The binder covered a largely helical surface of the acyl carrier protein AcpXL from Alphaproteobacteria, where leucine, methionine and valine side chains formed a nonpolar patch bordered by charged residues.

Target sequence: MAASAAQVSGISLNDVVAEIATALVPFKKSDIEITATTDIARDLNMDSLAVMDLLMELEDKFDVSIPLNMVPEIATVGQLAQTVIDSKKGA

Starting 93-residue minibinder: SRPARAFIELMSEYARRGEIDMEELERIVREVLREAGASEEEIERVLEKFREAAKNPRAFKALLQAALYAVSLAEKGIISDEELRRQFLALLN

Computed backbone of the complex, before any changes:
């Protein structure tokens, strides 16, 4: 199910999830593992500035441009990772 | 809310067209912030930040991404109007 334009470029969904999880370690509320189902707004200590920095980091790391209209659809780490994948495909 | 939905719609139009009417953006952001309980001083500081950021496309996109994220959370009922105001003010840093 994860075969996409990003798979062609050597980027897998799991790789993106892992990079997001690593970036989110400083925002953990507890010793709970960050996974694809982690809800960014509800499960972590993040504000809009921190989210802005995360998105910029992901755009730089994966050489993508996340369309503004996708931002409201992002709730979980997995959804953010899929958005990165989809943005690579649309590039 | 009506101002929040208008902001979300404006961002979708901007993403599609690649152009934004700064007067419309400022009007909508002002309405969002007034509804969220921001003072006129706080609103003007945020609007100045948006005008300044508009000079740099990457900075502007990042600012709009952060604002859109906060507004979308408020529209979904995940954060309060007070938290939305706080999130917008955080962008000044």
């Amino acid at each position: 199910m994860a075969a996409s334009a990003a798979q062609v470029s050597g980027i897998s969904l799991n790789d993106v999830v892992a990079e997001i999880a690593t970036a989110l370690v400083p925002f953990k509320k507890s010793d709970i593992e960050i996974t694809a189902t982690t809800d960014i707004a509800r499960d972590l200590n993040m504000d809009s500035l921190a989210v802005m920095d995360l998105l910029m980091e992901l755009e730089d790391k994966f050489d993508v441009s996340i369309p503004l209209n996708m931002v409201p659809e992002i709730a979980t780490v997995g959804q953010l990772a899929q958005t990165v994948i989809d943005s690579k495909k649309g590039a | 809310s009506r101002p929040a939905r208008a902001f979300i719609e404006l961002m979708s139009e901007y993403a599609r067209r690649g152009e934004i009417d700064m007067e419309e953006l400022e009007r909508i952001v002002r309405e969002v912030l007034r509804e969220a309980g921001a003072s006129e001083e706080e609103i003007e500081r945020v609007l100045e930040k948006f005008r300044e950021a508009a000079k740099n496309p990457r900075a502007f996109k990042a600012l709009l991404q952060a604002a859109l994220y906060a507004v979308s959370l408020a529209e979904k009922g995940i954060i309060s109007d007070e938290e939305l105001r706080r999130q917008f003010l955080a962008l000044l840093n």

All structures were predicted, and the binding outcomes were computed from them rather than measured. Binder helix 4 lay across the patch, flanked by helices 1 and 5. In each round, a script made replacements in the incumbent, the best design so far. Residues below belong to the binder unless assigned to the target.

## Round 1

The replacement p.Ala66Gln lengthened a side chain lying against target Ser48 and Met52. It was predicted to be neutral and was not retained. Glutamine also reached target Leu49, but Ala62 lost target Met56 and Gln87 lost part of its hold on target Ser48, possibly cancelling the gain.

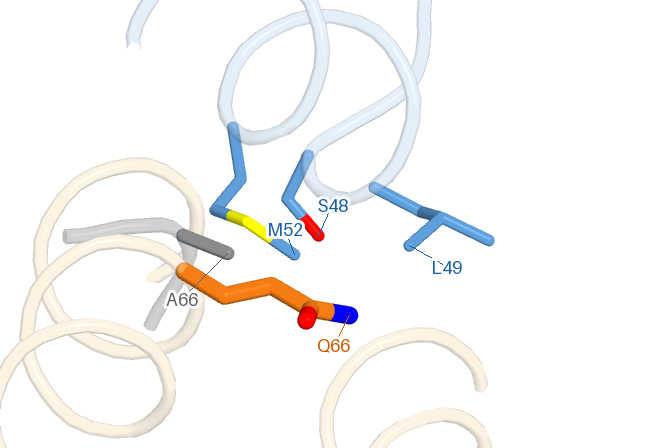
The p.Ala66Gln site, with the old side chain in gray, the new in orange, and target Ser48, Leu49 and Met52 in blue. Here and below, any dashes link polar atoms that lie close in one sampled model; the discussion ignores those that don't recur across predictions.

## Round 2

This round combined p.Leu68Met, p.Tyr69Arg, p.Ser72Asp and p.Gln87Glu. The original helix 4 residues covered target Val51, Leu68, Val71 and Pro72, while Gln87 met target Asp47 and Ser48. Predicted affinity was far lower, and the set was discarded. Glu87 faced the like-charged target Asp47, and Arg69 lay against nonpolar target Val51 and Met52; either mismatch may have contributed.

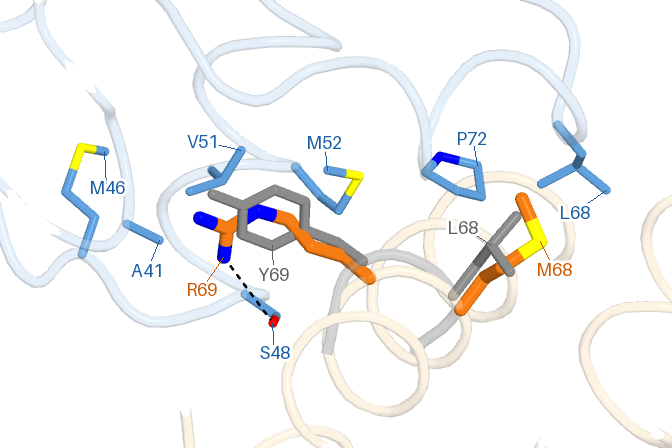
Replacements p.Tyr69Arg and p.Leu68Met with target Val51, Met52, Leu68 and Pro72.

## Round 3

Leu63 grazed target Met52 and Leu64 rested on target Leu68 before p.Leu63Tyr and p.Leu64Arg were introduced. The modelled interface deteriorated sharply, so the incumbent stood. Neither new residue held a steady contact, and Lys61 lost its hydrogen bonds to target Ser65 and Ile66, suggesting that this edge had loosened.

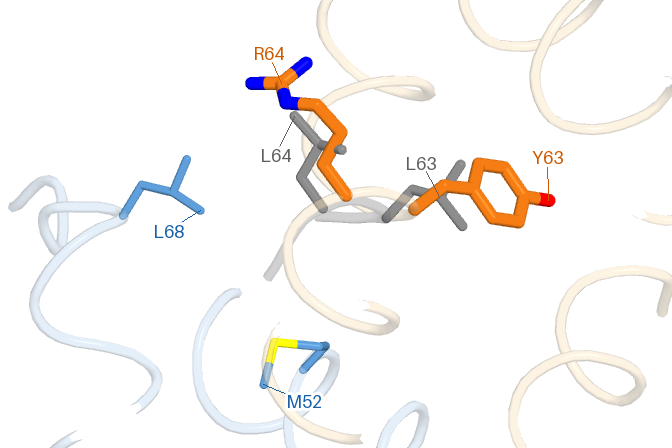
Replacements p.Leu64Arg and p.Leu63Tyr with target Met52 and Leu68.

## Round 4

The pair p.Leu64Phe and p.Leu91Val altered leucines touching target Leu68 and Ser48, respectively. It was strongly disfavored by the calculation and dropped. Phe64 kept its partner, Val91 shifted to target Leu49, and Met11 took over from Ala15 at target Asn69. The bulkier ring may have displaced helix 1, although its effect was not isolated.

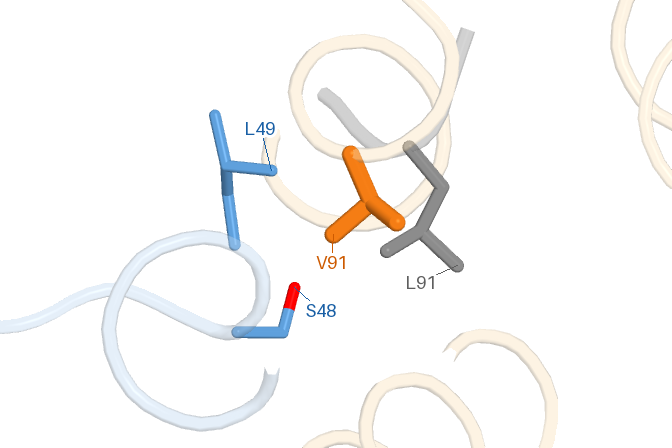
Replacement p.Leu91Val with target Ser48 and Leu49.

## Round 5

Tyr69, which contacted target Val51 and Val71, underwent p.Tyr69Trp. This was predicted to improve binding and gave a new incumbent. Tryptophan lay against target Ala41 and Val51, and Arg58 gained a hydrogen bond to the target Met56 backbone. The larger ring probably filled this nonpolar site more fully.

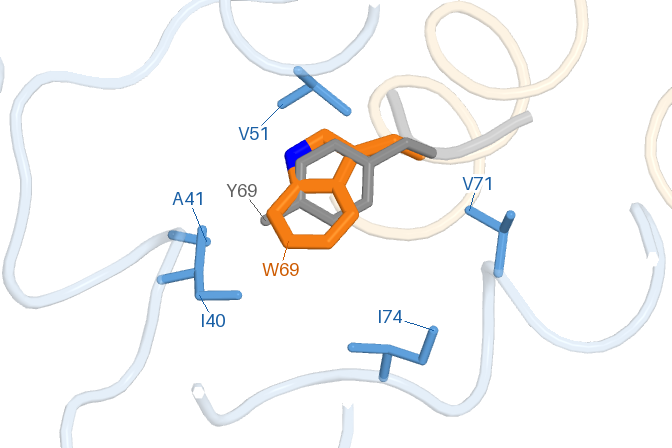
Replacement p.Tyr69Trp with target Ile40, Ala41, Val51, Val71 and Ile74.

## Round 6

Next came p.Leu73Phe and p.Lys76Glu; the leucine had touched target Ala41, and the lysine had hydrogen-bonded to the target Pro72 backbone. The pair was predicted to impair binding severely and was rejected. Phe73 still met target Ala41, whereas Glu76 only brushed target Pro72. Glutamate cannot donate a hydrogen bond to a carbonyl, but its charge or the phenylalanine's bulk may have mattered more.

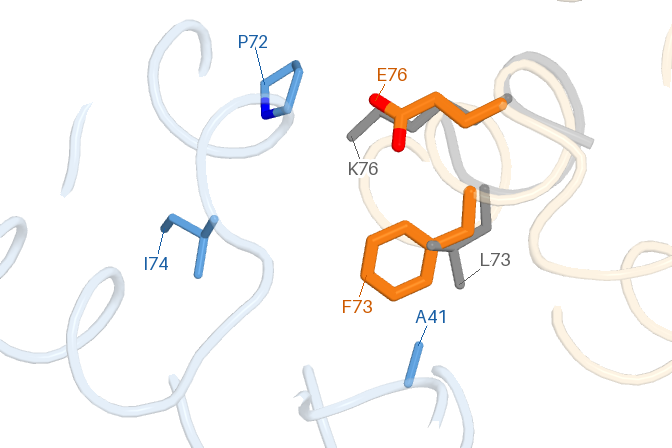
Replacements p.Leu73Phe and p.Lys76Glu with target Ala41, Pro72 and Ile74.

## Round 7

The replacements p.Met11Gln and p.Ala62Ile changed a methionine on target Leu68 and an alanine against target Met52 and Met56. Predicted affinity fell steeply, and neither was kept. Gln11 preserved its contact and Ile62 added target Leu55, so lost contacts did not explain the result. Crowding at position 62 or added polarity at position 11 was a possible cause.

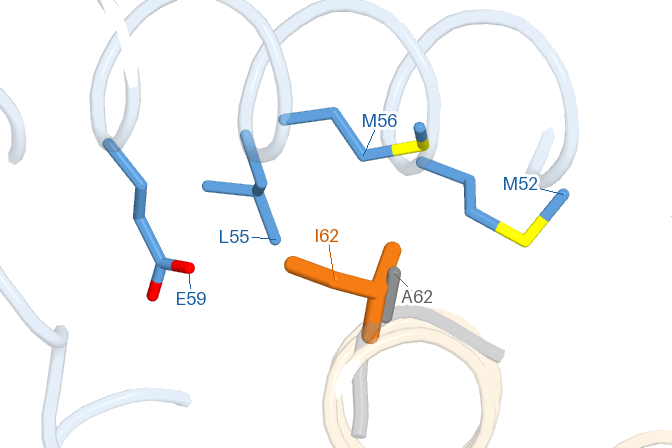
Replacement p.Ala62Ile with target Met52, Leu55, Met56 and Glu59.

## Round 8

Binder Leu68, lying against target Leu68, Val71 and Pro72, received p.Leu68Ile. The modelled interface fared about the same, leaving the incumbent in place. Isoleucine kept target Val71 and Pro72, and Gln65 gained a hydrogen bond to target Glu59. A similarly sized aliphatic residue apparently sufficed.

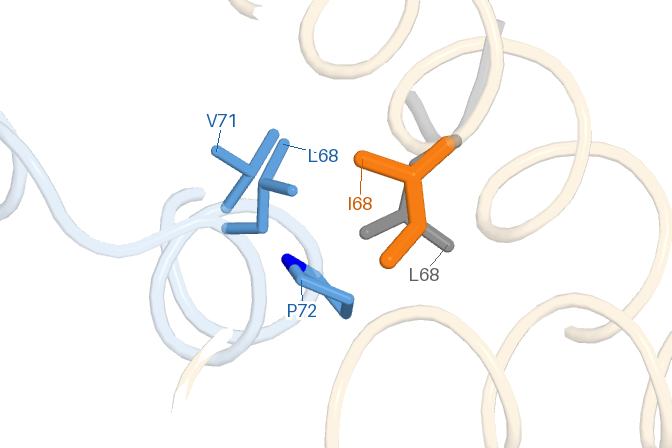
Replacement p.Leu68Ile with target Leu68, Val71 and Pro72.

## Round 9

With p.Gln87Ala, a residue that touched target Asp47 and hydrogen-bonded to target Ser48 was truncated. The change was predicted to be neutral and was not adopted. Only the bond from the binder backbone to target Ser48 survived, suggesting that the glutamine side chain contributed little.

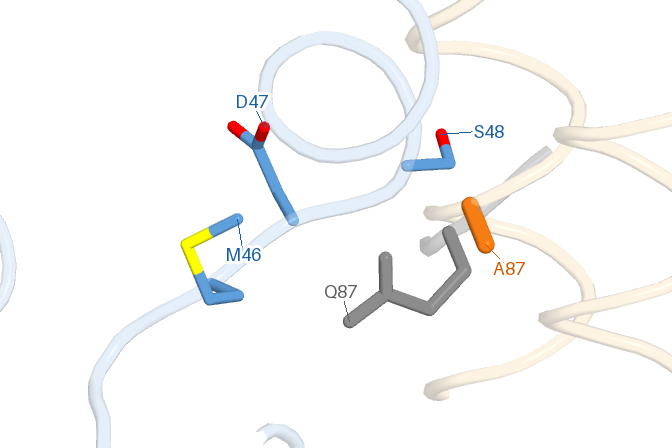
Replacement p.Gln87Ala with target Met46, Asp47 and Ser48.

## Round 10

This round joined p.Tyr14Gln, p.Lys61Ala, p.Leu68Phe and p.Ser72Gln. Lys61 had formed a salt bridge with target Glu59 and hydrogen bonds to target Ser65 and Ile66; the others covered target Leu68, Val71 and Pro72. The calculation strongly disfavored the set, which was discarded. The binder could not be placed reliably, so loss of the lysine's polar network remained only a candidate explanation.

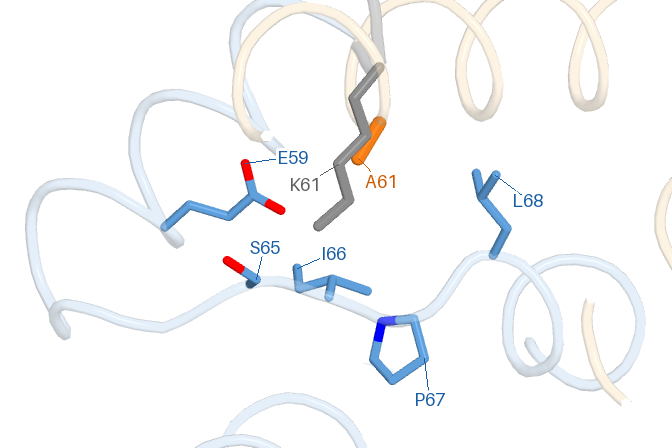
Replacement p.Lys61Ala with target Glu59, Ser65 and Ile66.

## Round 11

Met11, on target Leu68, and Gln87, at target Asp47 and Ser48, underwent p.Met11Tyr and p.Gln87Arg. The pair was predicted to be highly deleterious and was dropped. No dependable arrangement of the complex emerged, leaving the cause unresolved.

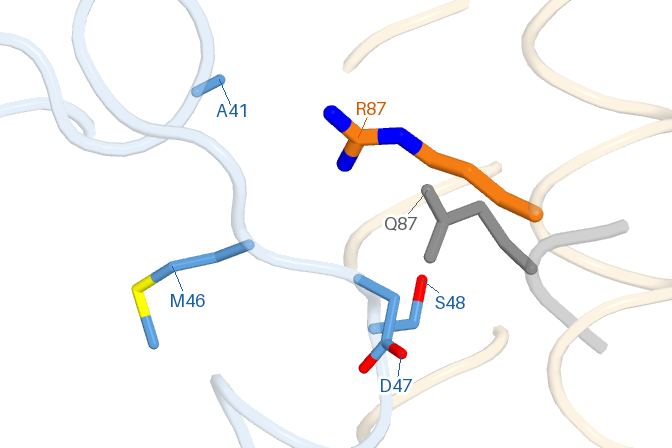
Replacement p.Gln87Arg with target Asp47 and Ser48.

## Round 12

The replacements p.Gln65Phe and p.Leu68Asn were made together. Gln65 had touched target Leu55, Leu68 and Val71 and hydrogen-bonded to the target Ile66 backbone; binder Leu68 had met target Leu68, Val71 and Pro72. The modelled interface improved, and this variant became the incumbent. Phe65 extended to target Met56 and Glu59, while Asn68 hydrogen-bonded to the target Leu68 backbone. An aromatic ring plausibly suited the nonpolar patch better than an amide, though neither replacement was tested alone.

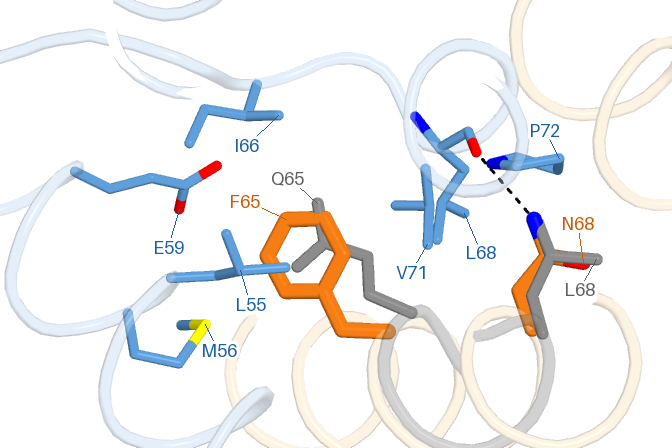
Replacements p.Gln65Phe and p.Leu68Asn with target Leu55, Met56, Leu68 and Val71.

## Round 13

Here p.Ala4Tyr and p.Leu33Ala, at positions without stable target contacts, accompanied p.Asn68Leu and p.Leu91Met. Asn68 had bonded to the target Leu68 backbone, and Leu91 had touched target Leu49. Predicted affinity was higher, and all four were carried forward. The restored leucine lay against target Leu68, Val71 and Pro72, Met91 only skimmed the target, and Phe65 gained target Met52. Better nonpolar coverage may have helped, but indirect effects of positions 4 and 33 could not be excluded.

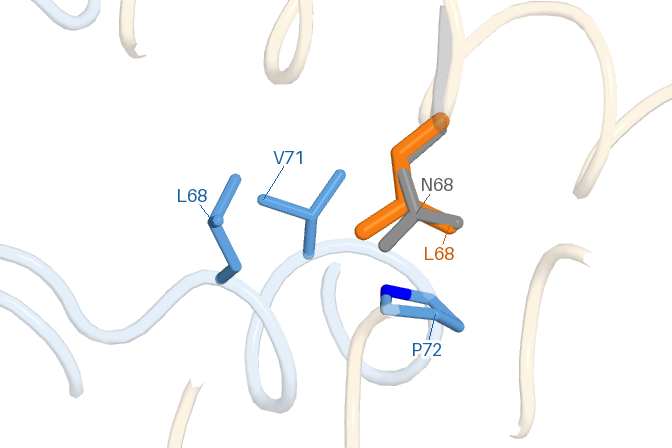
Replacement p.Asn68Leu with target Leu68, Val71 and Pro72.

## Round 14

This round combined p.Lys61Leu, p.Trp69Tyr, p.Ser72Ile and p.Gln87Trp. Trp69 by now contacted target Ile40, Ala41, Ser48, Val51, Val71 and Ile74, while Lys61, Ser72 and Gln87 engaged target Glu59, Pro72 and Ser48, respectively. The set was predicted to impair binding greatly and was rejected. No trustworthy binding geometry was obtained, although removing the salt bridge and the previously favored tryptophan may have contributed.

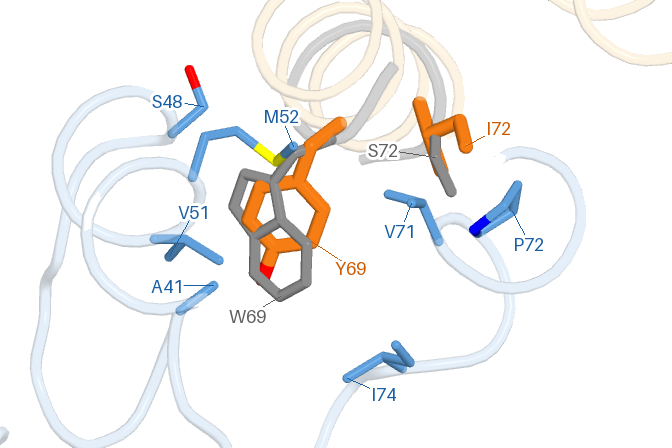
Replacements p.Trp69Tyr and p.Ser72Ile with target Ala41, Val51, Val71 and Pro72.

## Round 15

The pair p.Ile78Asp and p.Ala90Phe altered a loop residue against target Arg42 and a helix 5 residue just reaching target Leu49. Predicted affinity was essentially unchanged, and the incumbent remained. Asp78 formed a salt bridge with target Arg42, and Phe90 settled on target Leu49. These contacts were perhaps too peripheral to bring a net gain.

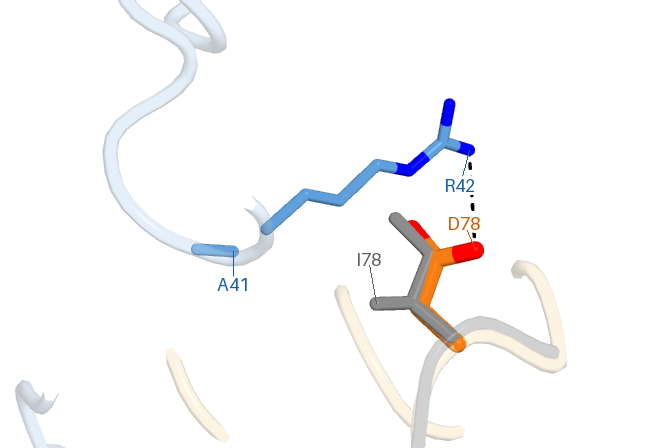
Replacement p.Ile78Asp with target Ala41 and Arg42.

## Round 16

Valines were introduced by p.Ala62Val and p.Phe65Val. Both original residues had touched target Met52 and Met56, with Phe65 also spanning target Leu55, Glu59, Ile66, Leu68 and Val71. The modelled interface deteriorated greatly, and the pair was discarded. Val62 kept its partners, but Val65 reached only target Leu68 and Val71. Lost coverage was a likely cause, possibly compounded by valine's poor fit in helices.

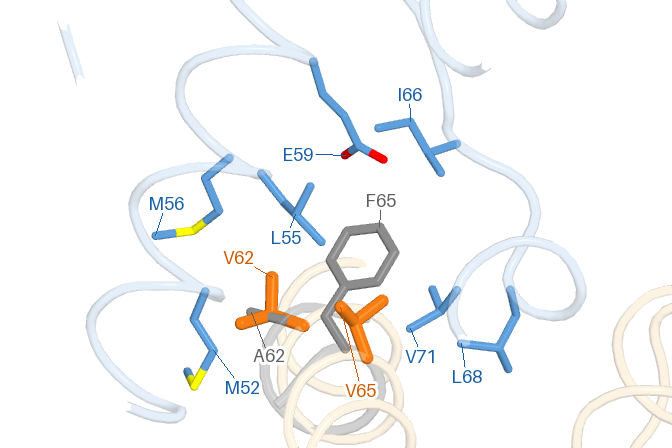
Replacements p.Phe65Val and p.Ala62Val with target Met52, Leu55, Met56 and Val71.

## Round 17

The same Phe65, spread over the patch around target Leu55, was changed alone by p.Phe65Tyr. The calculation showed no clear preference, so phenylalanine stayed. Tyrosine hydrogen-bonded to target Glu59 and the target Ile66 backbone but left target Met52, and Lys61 lost its own bond to that backbone. Gains and losses appeared to balance.

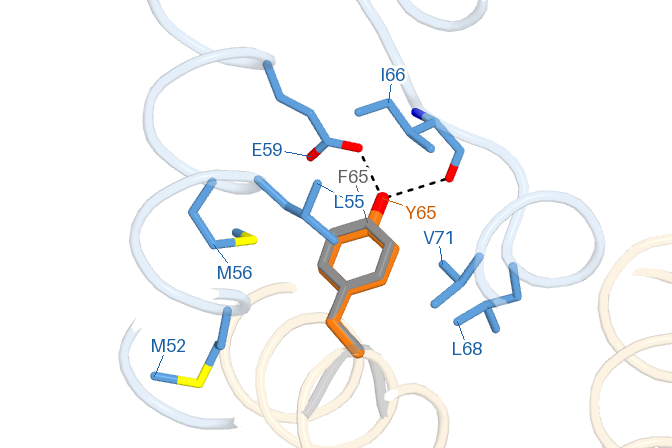
Replacement p.Phe65Tyr with target Met52, Leu55, Glu59 and Ile66.

## Round 18

Before p.Ser12Asp and p.Lys76Met, Ser12 had scarcely reached target Asn69 and Lys76 had bonded to the target Pro72 backbone. The pair was predicted to be neutral and was not kept. Asp12 hydrogen-bonded to target Asn69, while Met76 made no lasting contact. Either the effects offset each other or neither bond mattered much.

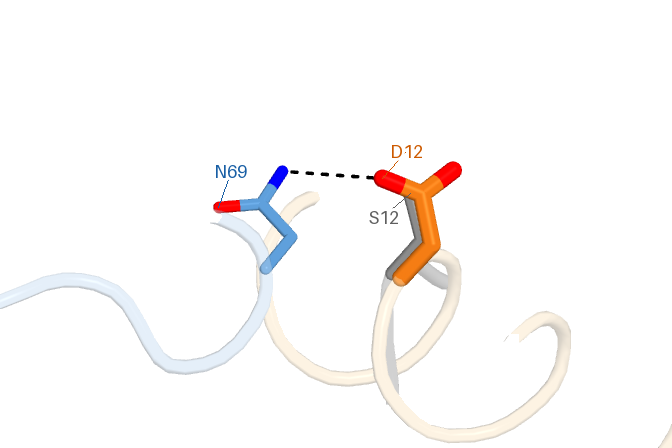
Replacement p.Ser12Asp with target Asn69.

## Round 19

This round comprised p.Phe65Met, p.Leu68Phe, p.Ile78Thr and p.Met91Tyr. Phe65 and Leu68 had covered the patch from target Met52 to Pro72, Ile78 had met target Arg42, and Met91 had grazed target Ser48 and Leu49. Predicted affinity was lower, and the incumbent stood. Tyr91 hydrogen-bonded to target Ser48, but Met65 missed target Met56, Glu59 and Ile66, and Lys61 lost its hydrogen bonds. The central losses probably outweighed the peripheral gain.

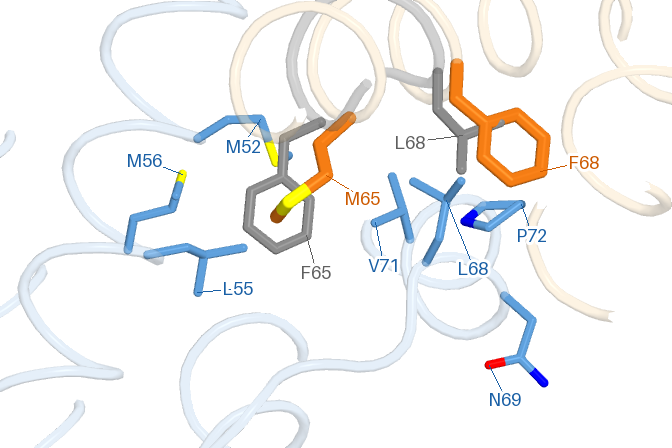
Replacements p.Phe65Met and p.Leu68Phe with target Met52, Leu55, Leu68 and Pro72.

## Final design

The best design was that of round 13, carrying p.Ala4Tyr, p.Leu33Ala, p.Gln65Phe, p.Tyr69Trp and p.Leu91Met. Its interface was modelled with confidence, and its predicted affinity was far higher than that of the starting design.

Final sequence: SRPYRAFIELMSEYARRGEIDMEELERIVREVAREAGASEEEIERVLEKFREAAKNPRAFKALLFAALWAVSLAEKGIISDEELRRQFLAMLN

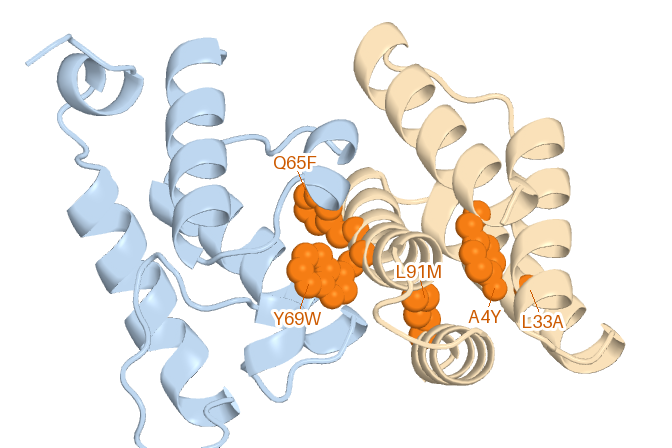
The final complex, with the target in pale blue, the binder in pale orange and side chains differing from the start as orange spheres.

## Preferences of the target

The predictions favored an interface carried by helix 4, with large aromatic residues over the nonpolar patch: phenylalanine or tyrosine at position 65, against target Leu55 and Met56, and tryptophan at 69, against target Ala41 and Val51. Leucine or isoleucine suited position 68, beside target Val71 and Pro72. The favored designs also kept Lys61 opposite target Glu59, a small Ala62 and an aliphatic Leu64, although these were only ever replaced alongside other residues.

Extra polar contacts at the rim brought no evident predicted gain, and the Gln87 side chain was dispensable. Judged from combined replacements, the changes to avoid were smaller nonaromatic substitutes for Phe65, branched residues at position 62, charges against the nonpolar patch, and an acidic residue beside target Asp47.